# Side-chain swaps in a nanobody against an Actinomyces beta-glucoside porter

The target is a PTS family beta-glucosides porter from Actinomyces, possibly a single domain of it.

Target sequence: MQSAPPPRSAAPTTAGAVGAPAPASAAASFSDEAAADLSVTSPLAGTVVPLEQVKDESFAKGMLGPGIGIEPADGLVVAPFDGTVTVAFPTGHAYGIKAASGVQVLIHVGMDTVKLEGKGFTPRVSKGDVVRRGDVLAEVDLDVIRAAGYETITPVVVTNKKKFGAVDPVASGEVRRGDALLQVTPKES

Starting nanobody, numbered sequentially along the chain: QVQLQESGGGLVQPGGSLRLSCAASGRTEDYYAMSWFRQAPGKEREFVAVATRPRPSTFYADSVQGRFTVSRDDAKNTVYLQMNSLKPEDTAVYYCAISRDFVGTGEDAYWGQGTQVTVSS

All structures here are computer models, and every binding effect is predicted from them rather than measured.

## The loops facing the target's His108 and Phe89

Arg100Tyr/Asp101Met seems, by prediction, to diminish affinity greatly. In the starting design, the first incumbent, Asp101 of CDR3 hydrogen-bonds to the target's His108 and Asp112 backbone, while Arg100 lies near the like-charged target Lys115. The mutant has no reliable pose. Methionine cannot replace the carboxylate's bonds, which may outweigh any relief of repulsion.

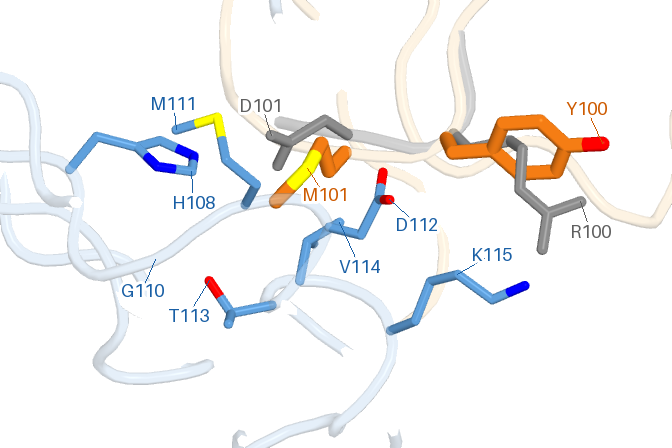
Arg100Tyr/Asp101Met is overlaid on the earlier pose near target His108, Asp112 and Lys115, with old side chains gray, new ones orange and target residues blue. These views use one predicted model apiece and draw its polar contacts as dashes; the description keeps to bonds found in a majority of the models.

Arg55Ser/Arg100Gly is classified as strongly affinity-reducing in the models. Arg55 of CDR2 rests against the target's Pro90 and Thr91 and bonds to the backbone of its Pro90 and Glu117. Serine is probably too short for this, and glycine may loosen CDR3. No dependable pose emerges.

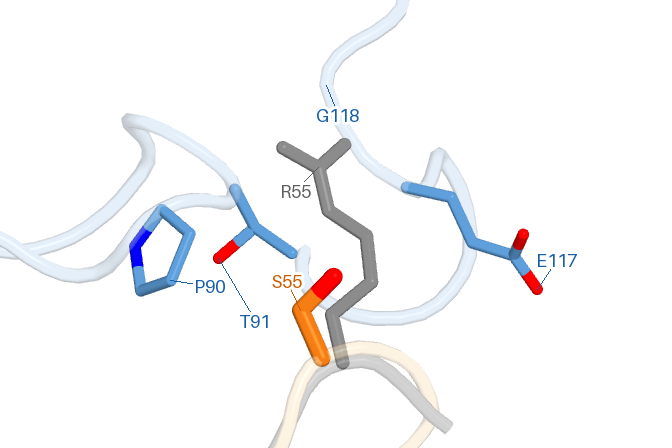
Arg55Ser is overlaid on the earlier pose beside target Pro90, Thr91 and Glu117.

When Asp30Asn/Tyr32Asn/Asp101Gly/Val103Pro is introduced, the predicted complex is far weaker. Asp30 has no steady contact, but the other swaps remove the Tyr32 ring from the target's Val114 and Lys115, the Asp101 carboxylate from its His108, and Val103 from its Leu64. Without a credible pose, the damage cannot be apportioned.

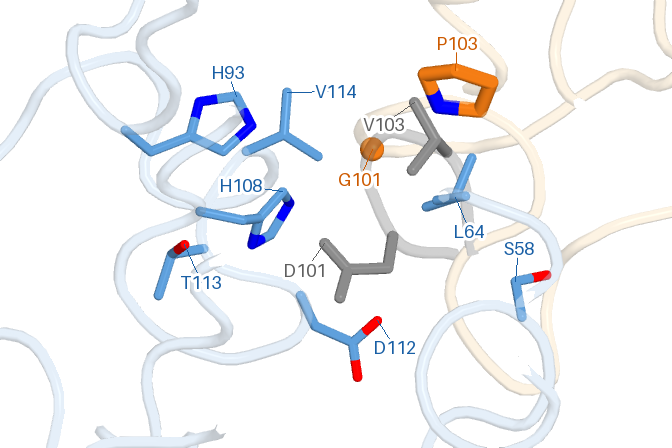
Asp101Gly and Val103Pro are shown with target Leu64, His108 and Asp112.

Tyr32Asp/Ser57Arg/Phe102Pro/Gly106Leu is predicted to bind much more loosely than the incumbent, and its placement is unresolved. Phe102 normally lies against the target's Phe89, Ala94, Leu106 and His108, a largely nonpolar patch that proline would cover poorly. The mutant also loses the Tyr32 ring and adds bulk at Ser57 and Gly106, which touch the target's Phe89 and Asp56 respectively.

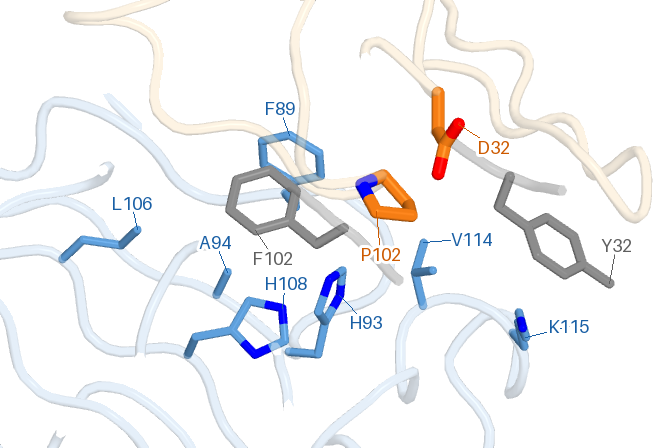
Phe102Pro and Tyr32Asp are shown with target Phe89, Leu106, His108 and Val114.

The Asp30Glu/Phe59Ser mutant, modelled with the target, is seemingly a far weaker binder and finds no trustworthy pose. The first swap is conservative and lies off the contact surface. The likelier cause is removing the binder's Phe59, a CDR2 ring, from the target's hydrophobic Val87 and Leu106.

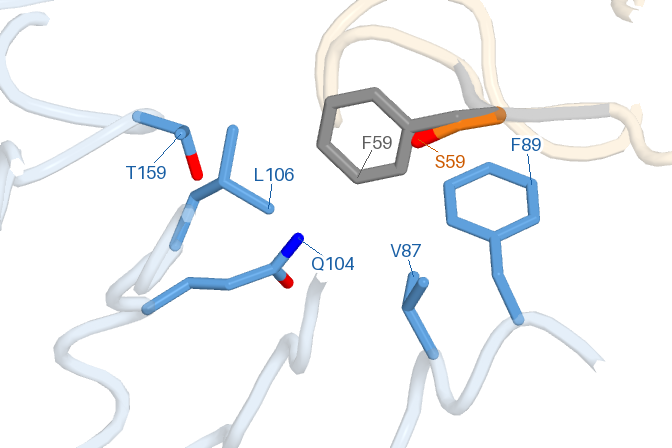
Phe59Ser is overlaid on the earlier pose near target Val87 and Leu106.

## CDR3 beside the target's Ser58 and Leu64

With Val103Ala/Thr105Ala, predicted affinity improves over the incumbent. Val103 gives up its packing on the target's Leu64, and Ala103 makes a backbone hydrogen bond to target Ser58. Ala105 only brushes the target's Asp56 and Glu57, where threonine bonded to Asp56 and leaned on Ser58. Phe102 gains contact with the target's Phe59, although framework Phe47 loses its backbone bond to target Met63. Smaller side chains may let the loop seat better. Both swaps are carried forward.

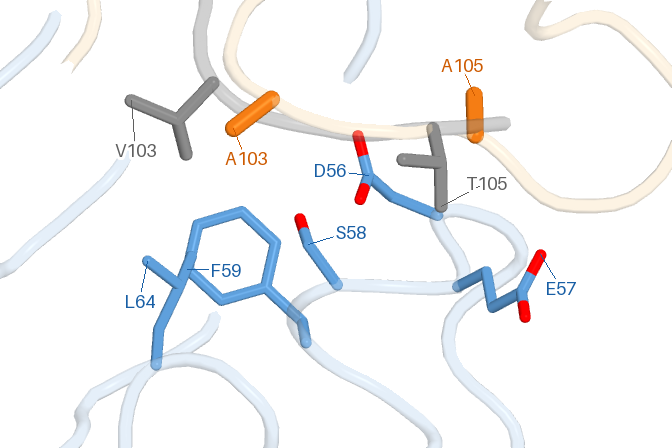
Val103Ala and Thr105Ala are shown with target Asp56, Ser58, Phe59 and Leu64.

Asp30Gly/Arg55Gly/Phe102Leu/Ala103Val seems to diminish affinity in the models. Gly55 leaves the target's Pro90, and Leu102 keeps its Leu64, Phe89 and Leu106 but misses its Phe59 and His108. Val103 adds packing at the expense of the bond to target Ser58. The pose shifts, and framework Glu46 loses its salt bridge to target Lys162.

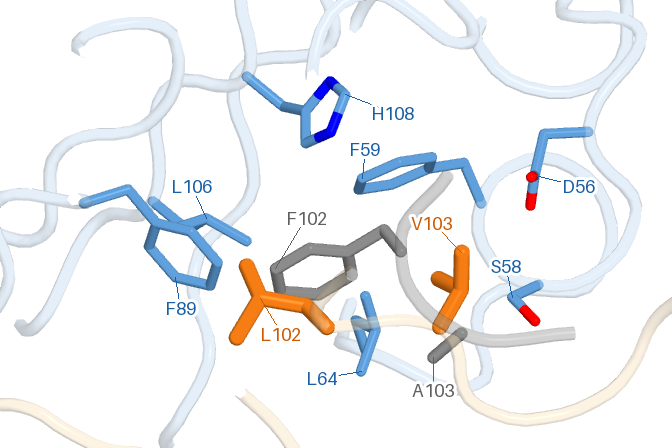
Phe102Leu and Ala103Val are shown with target Phe59, Leu64, Phe89 and His108.

The predicted classification of Asp30Gly/Arg55Lys/Ala103Val/Ala105Thr is strongly affinity-reducing. Lys55 still touches the target's Pro90, Val103 meets its Phe59 and Leu64, and Thr105 takes over the backbone bond to its Ser58. However, the binder moves, and Tyr32 loses the target's Lys115 and Glu117. The result is consistent with a preference for the two alanines, though the other swaps confound it.

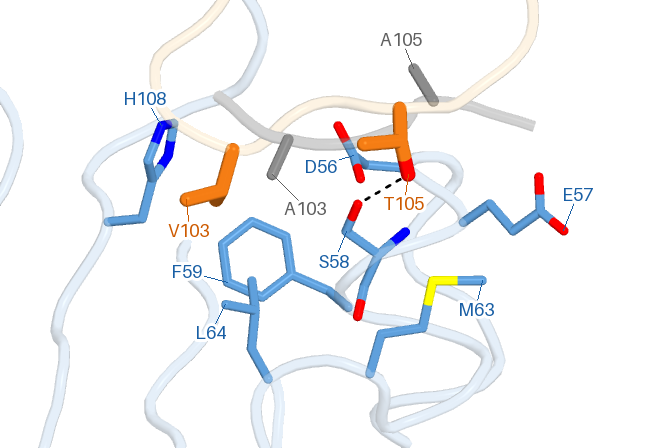
Ala103Val and Ala105Thr are shown with target Ser58, Phe59 and Leu64.

When Phe102Ile/Ala105Asn is introduced, the modelled complex is much weaker. Of the broad patch under Phe102, isoleucine retains only the target's Phe89, while Asn105 merely grazes its Asp56. Asp101 gains a bond to target His93 in the shifted pose, but a branched side chain appears to be a poor substitute for the flat ring next to it.

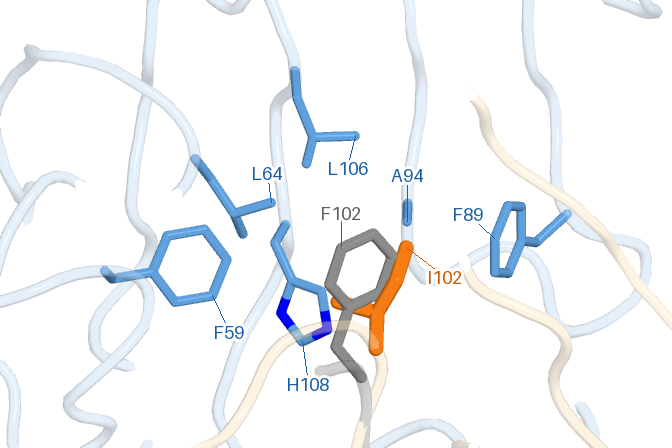
Phe102Ile is shown with target Phe89, Leu106 and His108.

## CDR1, CDR2 and the flank of CDR3

Glu29Arg/Asp30Asn/Ala33Ser/Pro56Ile is predicted to bind more tightly than the incumbent. These positions have little contact before or after: Asn30 skims the target's Glu117 and Ser33 its Phe89, while Arg29 and Ile56 touch nothing steadily. The pose shifts, so that Tyr32 trades the target's Lys115 and Glu117 for Phe89, the binder's Phe59 reaches target Thr86, and Phe47 regains its bond to target Met63. The benefit is probably indirect, perhaps through loop shape or charge, and cannot be assigned to one swap. This mutant becomes the incumbent.

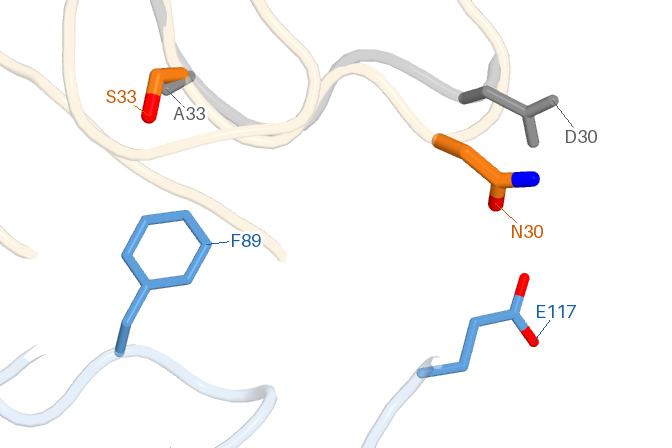
Asp30Asn and Ala33Ser are shown near target Phe89 and Glu117, with the old binder overlaid on the new pose.

The Pro54Lys/Ala109Arg mutant is seemingly a much weaker binder in the models. Neither original residue has a steady contact, nor does Lys54, and Arg109 actually gains a salt bridge to the target's Glu57. The contacts do not explain the loss, though removing proline might unsettle CDR2.

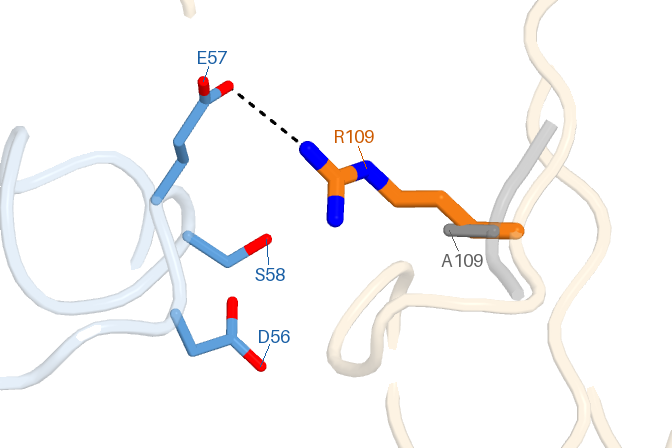
Ala109Arg is shown with target Asp56, Glu57 and Ser58.

With Tyr32Glu/Ser57Asp/Arg100Tyr/Asp108Tyr, computed affinity falls far below the incumbent's. Glu32 abandons the target's Phe89 and Val114, Tyr100 remains peripheral, and Tyr108 forfeits a salt bridge to target Lys115. Asp57 turns a hydrogen bond with target Lys127 into a salt bridge. In the displaced pose, Tyr31 takes over the nonpolar contacts of Tyr32, but framework contacts with the target's Met63 and Lys162 are lost.

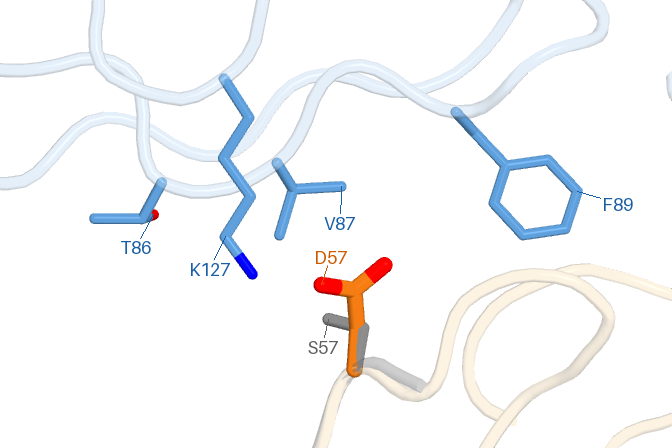
Ser57Asp is shown near target Val87 and Lys127, with the old binder overlaid on the new pose.

## Contacts with the target's strands and histidines

Ser33Asp/Arg100Tyr/Phe102Tyr/Ala103Asn seems to diminish predicted affinity sharply, leaving no reliable pose. Phe102 now sits on the target's Val87, Phe89 and Leu106, where a tyrosine hydroxyl may lack a partner. Asp33 and Asn103 could likewise bring polar groups close to the target's Phe89 and Leu64.

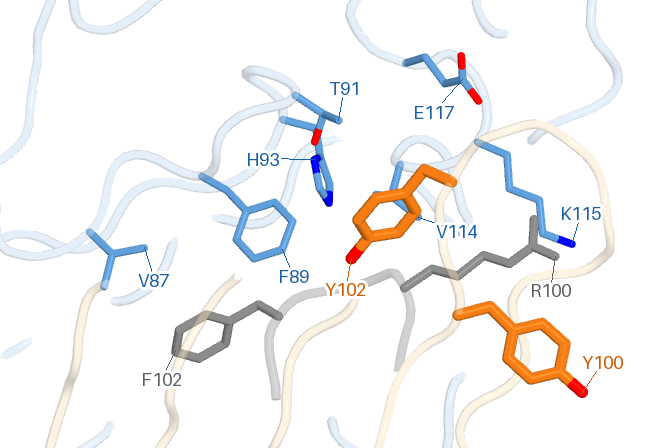
Phe102Tyr and Arg100Tyr are overlaid on the earlier pose near target Val87, Phe89 and Val114.

Phe59Ile/Asp101Asn/Gly106Arg/Asp108Phe is classified as strongly affinity-reducing by prediction, and its pose is uncertain. In the incumbent, Asp101 bonds to the target's His93 and His108, Gly106 to its Asp56 through the backbone, and Asp108 pairs with its Lys115. Asparagine keeps aspartate's shape without the charge that may suit the histidines, but with the binder's Phe59 ring also gone, no single cause stands out.

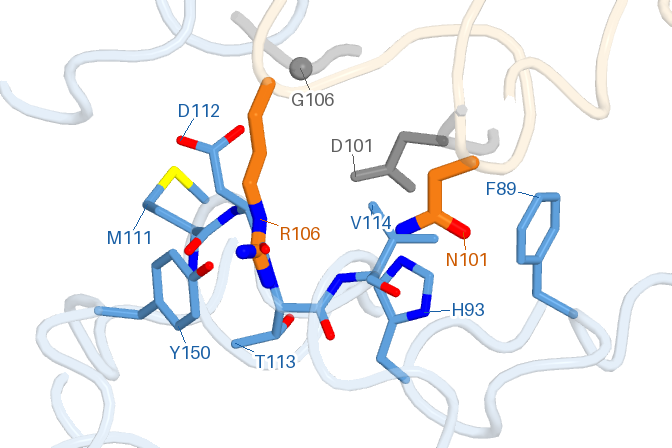
Asp101Asn and Gly106Arg are overlaid on the earlier pose near target His93, Asp112 and Val114.

When Ser57Asp/Phe59Gln is introduced, the predicted complex is far weaker. The binder's Phe59 lies across the target's Thr86, Val87 and Gln104, which glutamine only grazes. Asp57 touches target Lys127 without serine's hydrogen bond. Further off, Arg45 loses the target's Met63 and Glu107 its Asp112, suggesting that this part of CDR2 helps seat the whole binder.

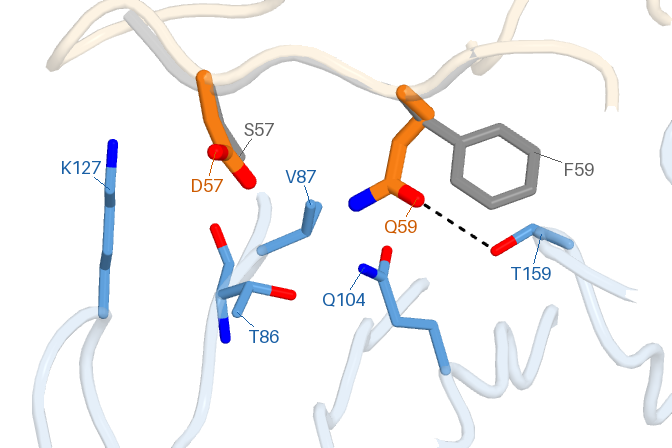
Ser57Asp and Phe59Gln are shown with target Thr86, Val87, Gln104 and Lys127, with the old binder overlaid on the new pose.

## Small residues near the target's Ser58 and Lys127

Gly104Ser/Ala109Arg is expected to bind more loosely than the incumbent. Ser104 preserves glycine's backbone bond to the target's Ser58, and Arg109 finds no steady partner. The cost may lie in the framework: Phe47 exchanges its bond to target Met63 for packing, Arg45 leaves that residue, and Glu46 parts from target Lys162.

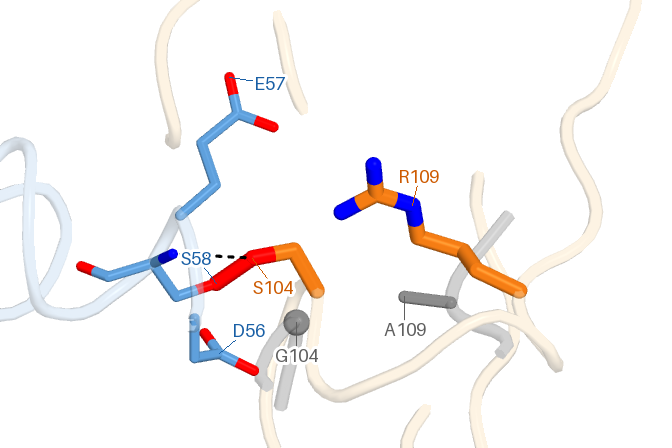
Gly104Ser and Ala109Arg are shown with target Asp56, Glu57 and Ser58.

The Ser57Gly/Ala109Arg mutant, modelled in complex, is seemingly a far weaker binder. Glycine loses serine's bond to the target's Lys127, and Arg109 scarcely reaches its Ser58. As the pose shifts, the binder's Phe59 slides from the target's Thr86 and Val87 to Thr159. Since Arg109 also appears in the milder preceding loss, Ser57 probably helps hold CDR2 in place.

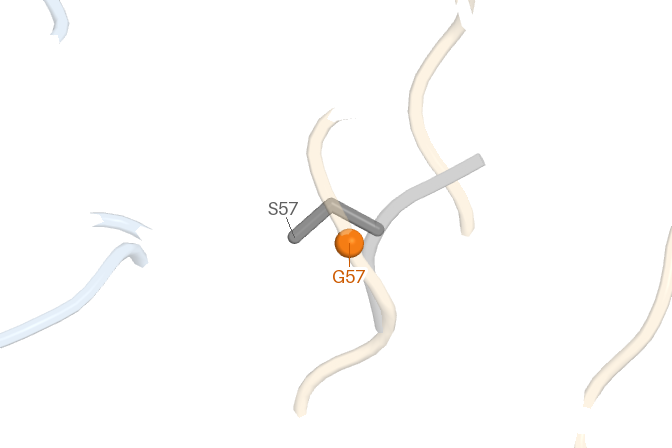
Ser57Gly is shown with the old binder overlaid on the new pose and no target residue close enough to draw.

With Ser33Pro/Ser57Gln/Asp101His/Gly104Leu, predicted affinity drops steeply and no convincing pose remains. Histidine replaces the carboxylate that bonds to the target's His93 and His108, and glutamine lengthens the side chain facing its Lys127. Leucine may crowd the approach to target Ser58, while Pro33 may distort CDR1.

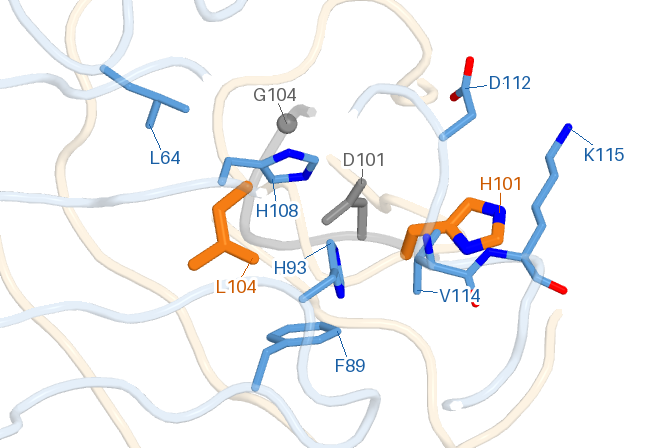
Asp101His and Gly104Leu are overlaid on the earlier pose near target Leu64, His93 and His108.

## What the predictions favor

The best design carries Glu29Arg/Asp30Asn/Ala33Ser/Pro56Ile/Val103Ala/Thr105Ala. It is predicted to bind far better than the starting nanobody, with a moderately confident interface.

Final sequence: QVQLQESGGGLVQPGGSLRLSCAASGRTRNYYSMSWFRQAPGKEREFVAVATRPRISTFYADSVQGRFTVSRDDAKNTVYLQMNSLKPEDTAVYYCAISRDFAGAGEDAYWGQGTQVTVSS

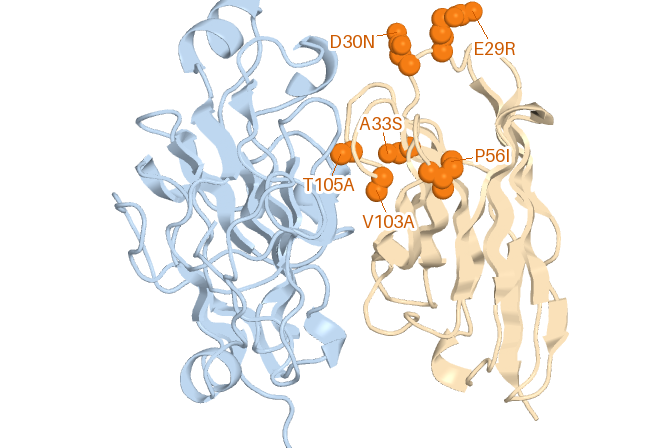
The final complex shows the target in pale blue, the binder in pale orange and the side chains that differ from the start as orange spheres.

Because swaps always come in groups, the preferences at individual positions are inferences. The predictions favor aromatic rings on the target's nonpolar surface: the binder's Phe102 on Val87, Phe89 and Leu106, its Phe59 on Thr86, Val87 and Gln104, and its Tyr32 on Phe89 and Val114. They also favor aspartate at binder position 101, facing the target's His93 and His108; every mutant lacking it loses a reliable pose.

Binder positions 103 to 106 do best as alanines and glycines, apparently letting the backbone bond to the target's Asp56 and Ser58. At the edges, Ser57 suits the target's Lys127, and the acidic Glu107 and Asp108 suit its Lys115. The framework contributes Phe37, Arg45, Phe47 and Trp111 around the target's Met63 and Leu64, and Glu46 opposite its Lys162.

The models disfavor replacing the rings, even with leucine or isoleucine, enlarging the small CDR3 residues, and placing arginine at binder position 109. A new salt bridge is no assurance of tighter predicted binding, particularly when the aromatic or framework contacts slip.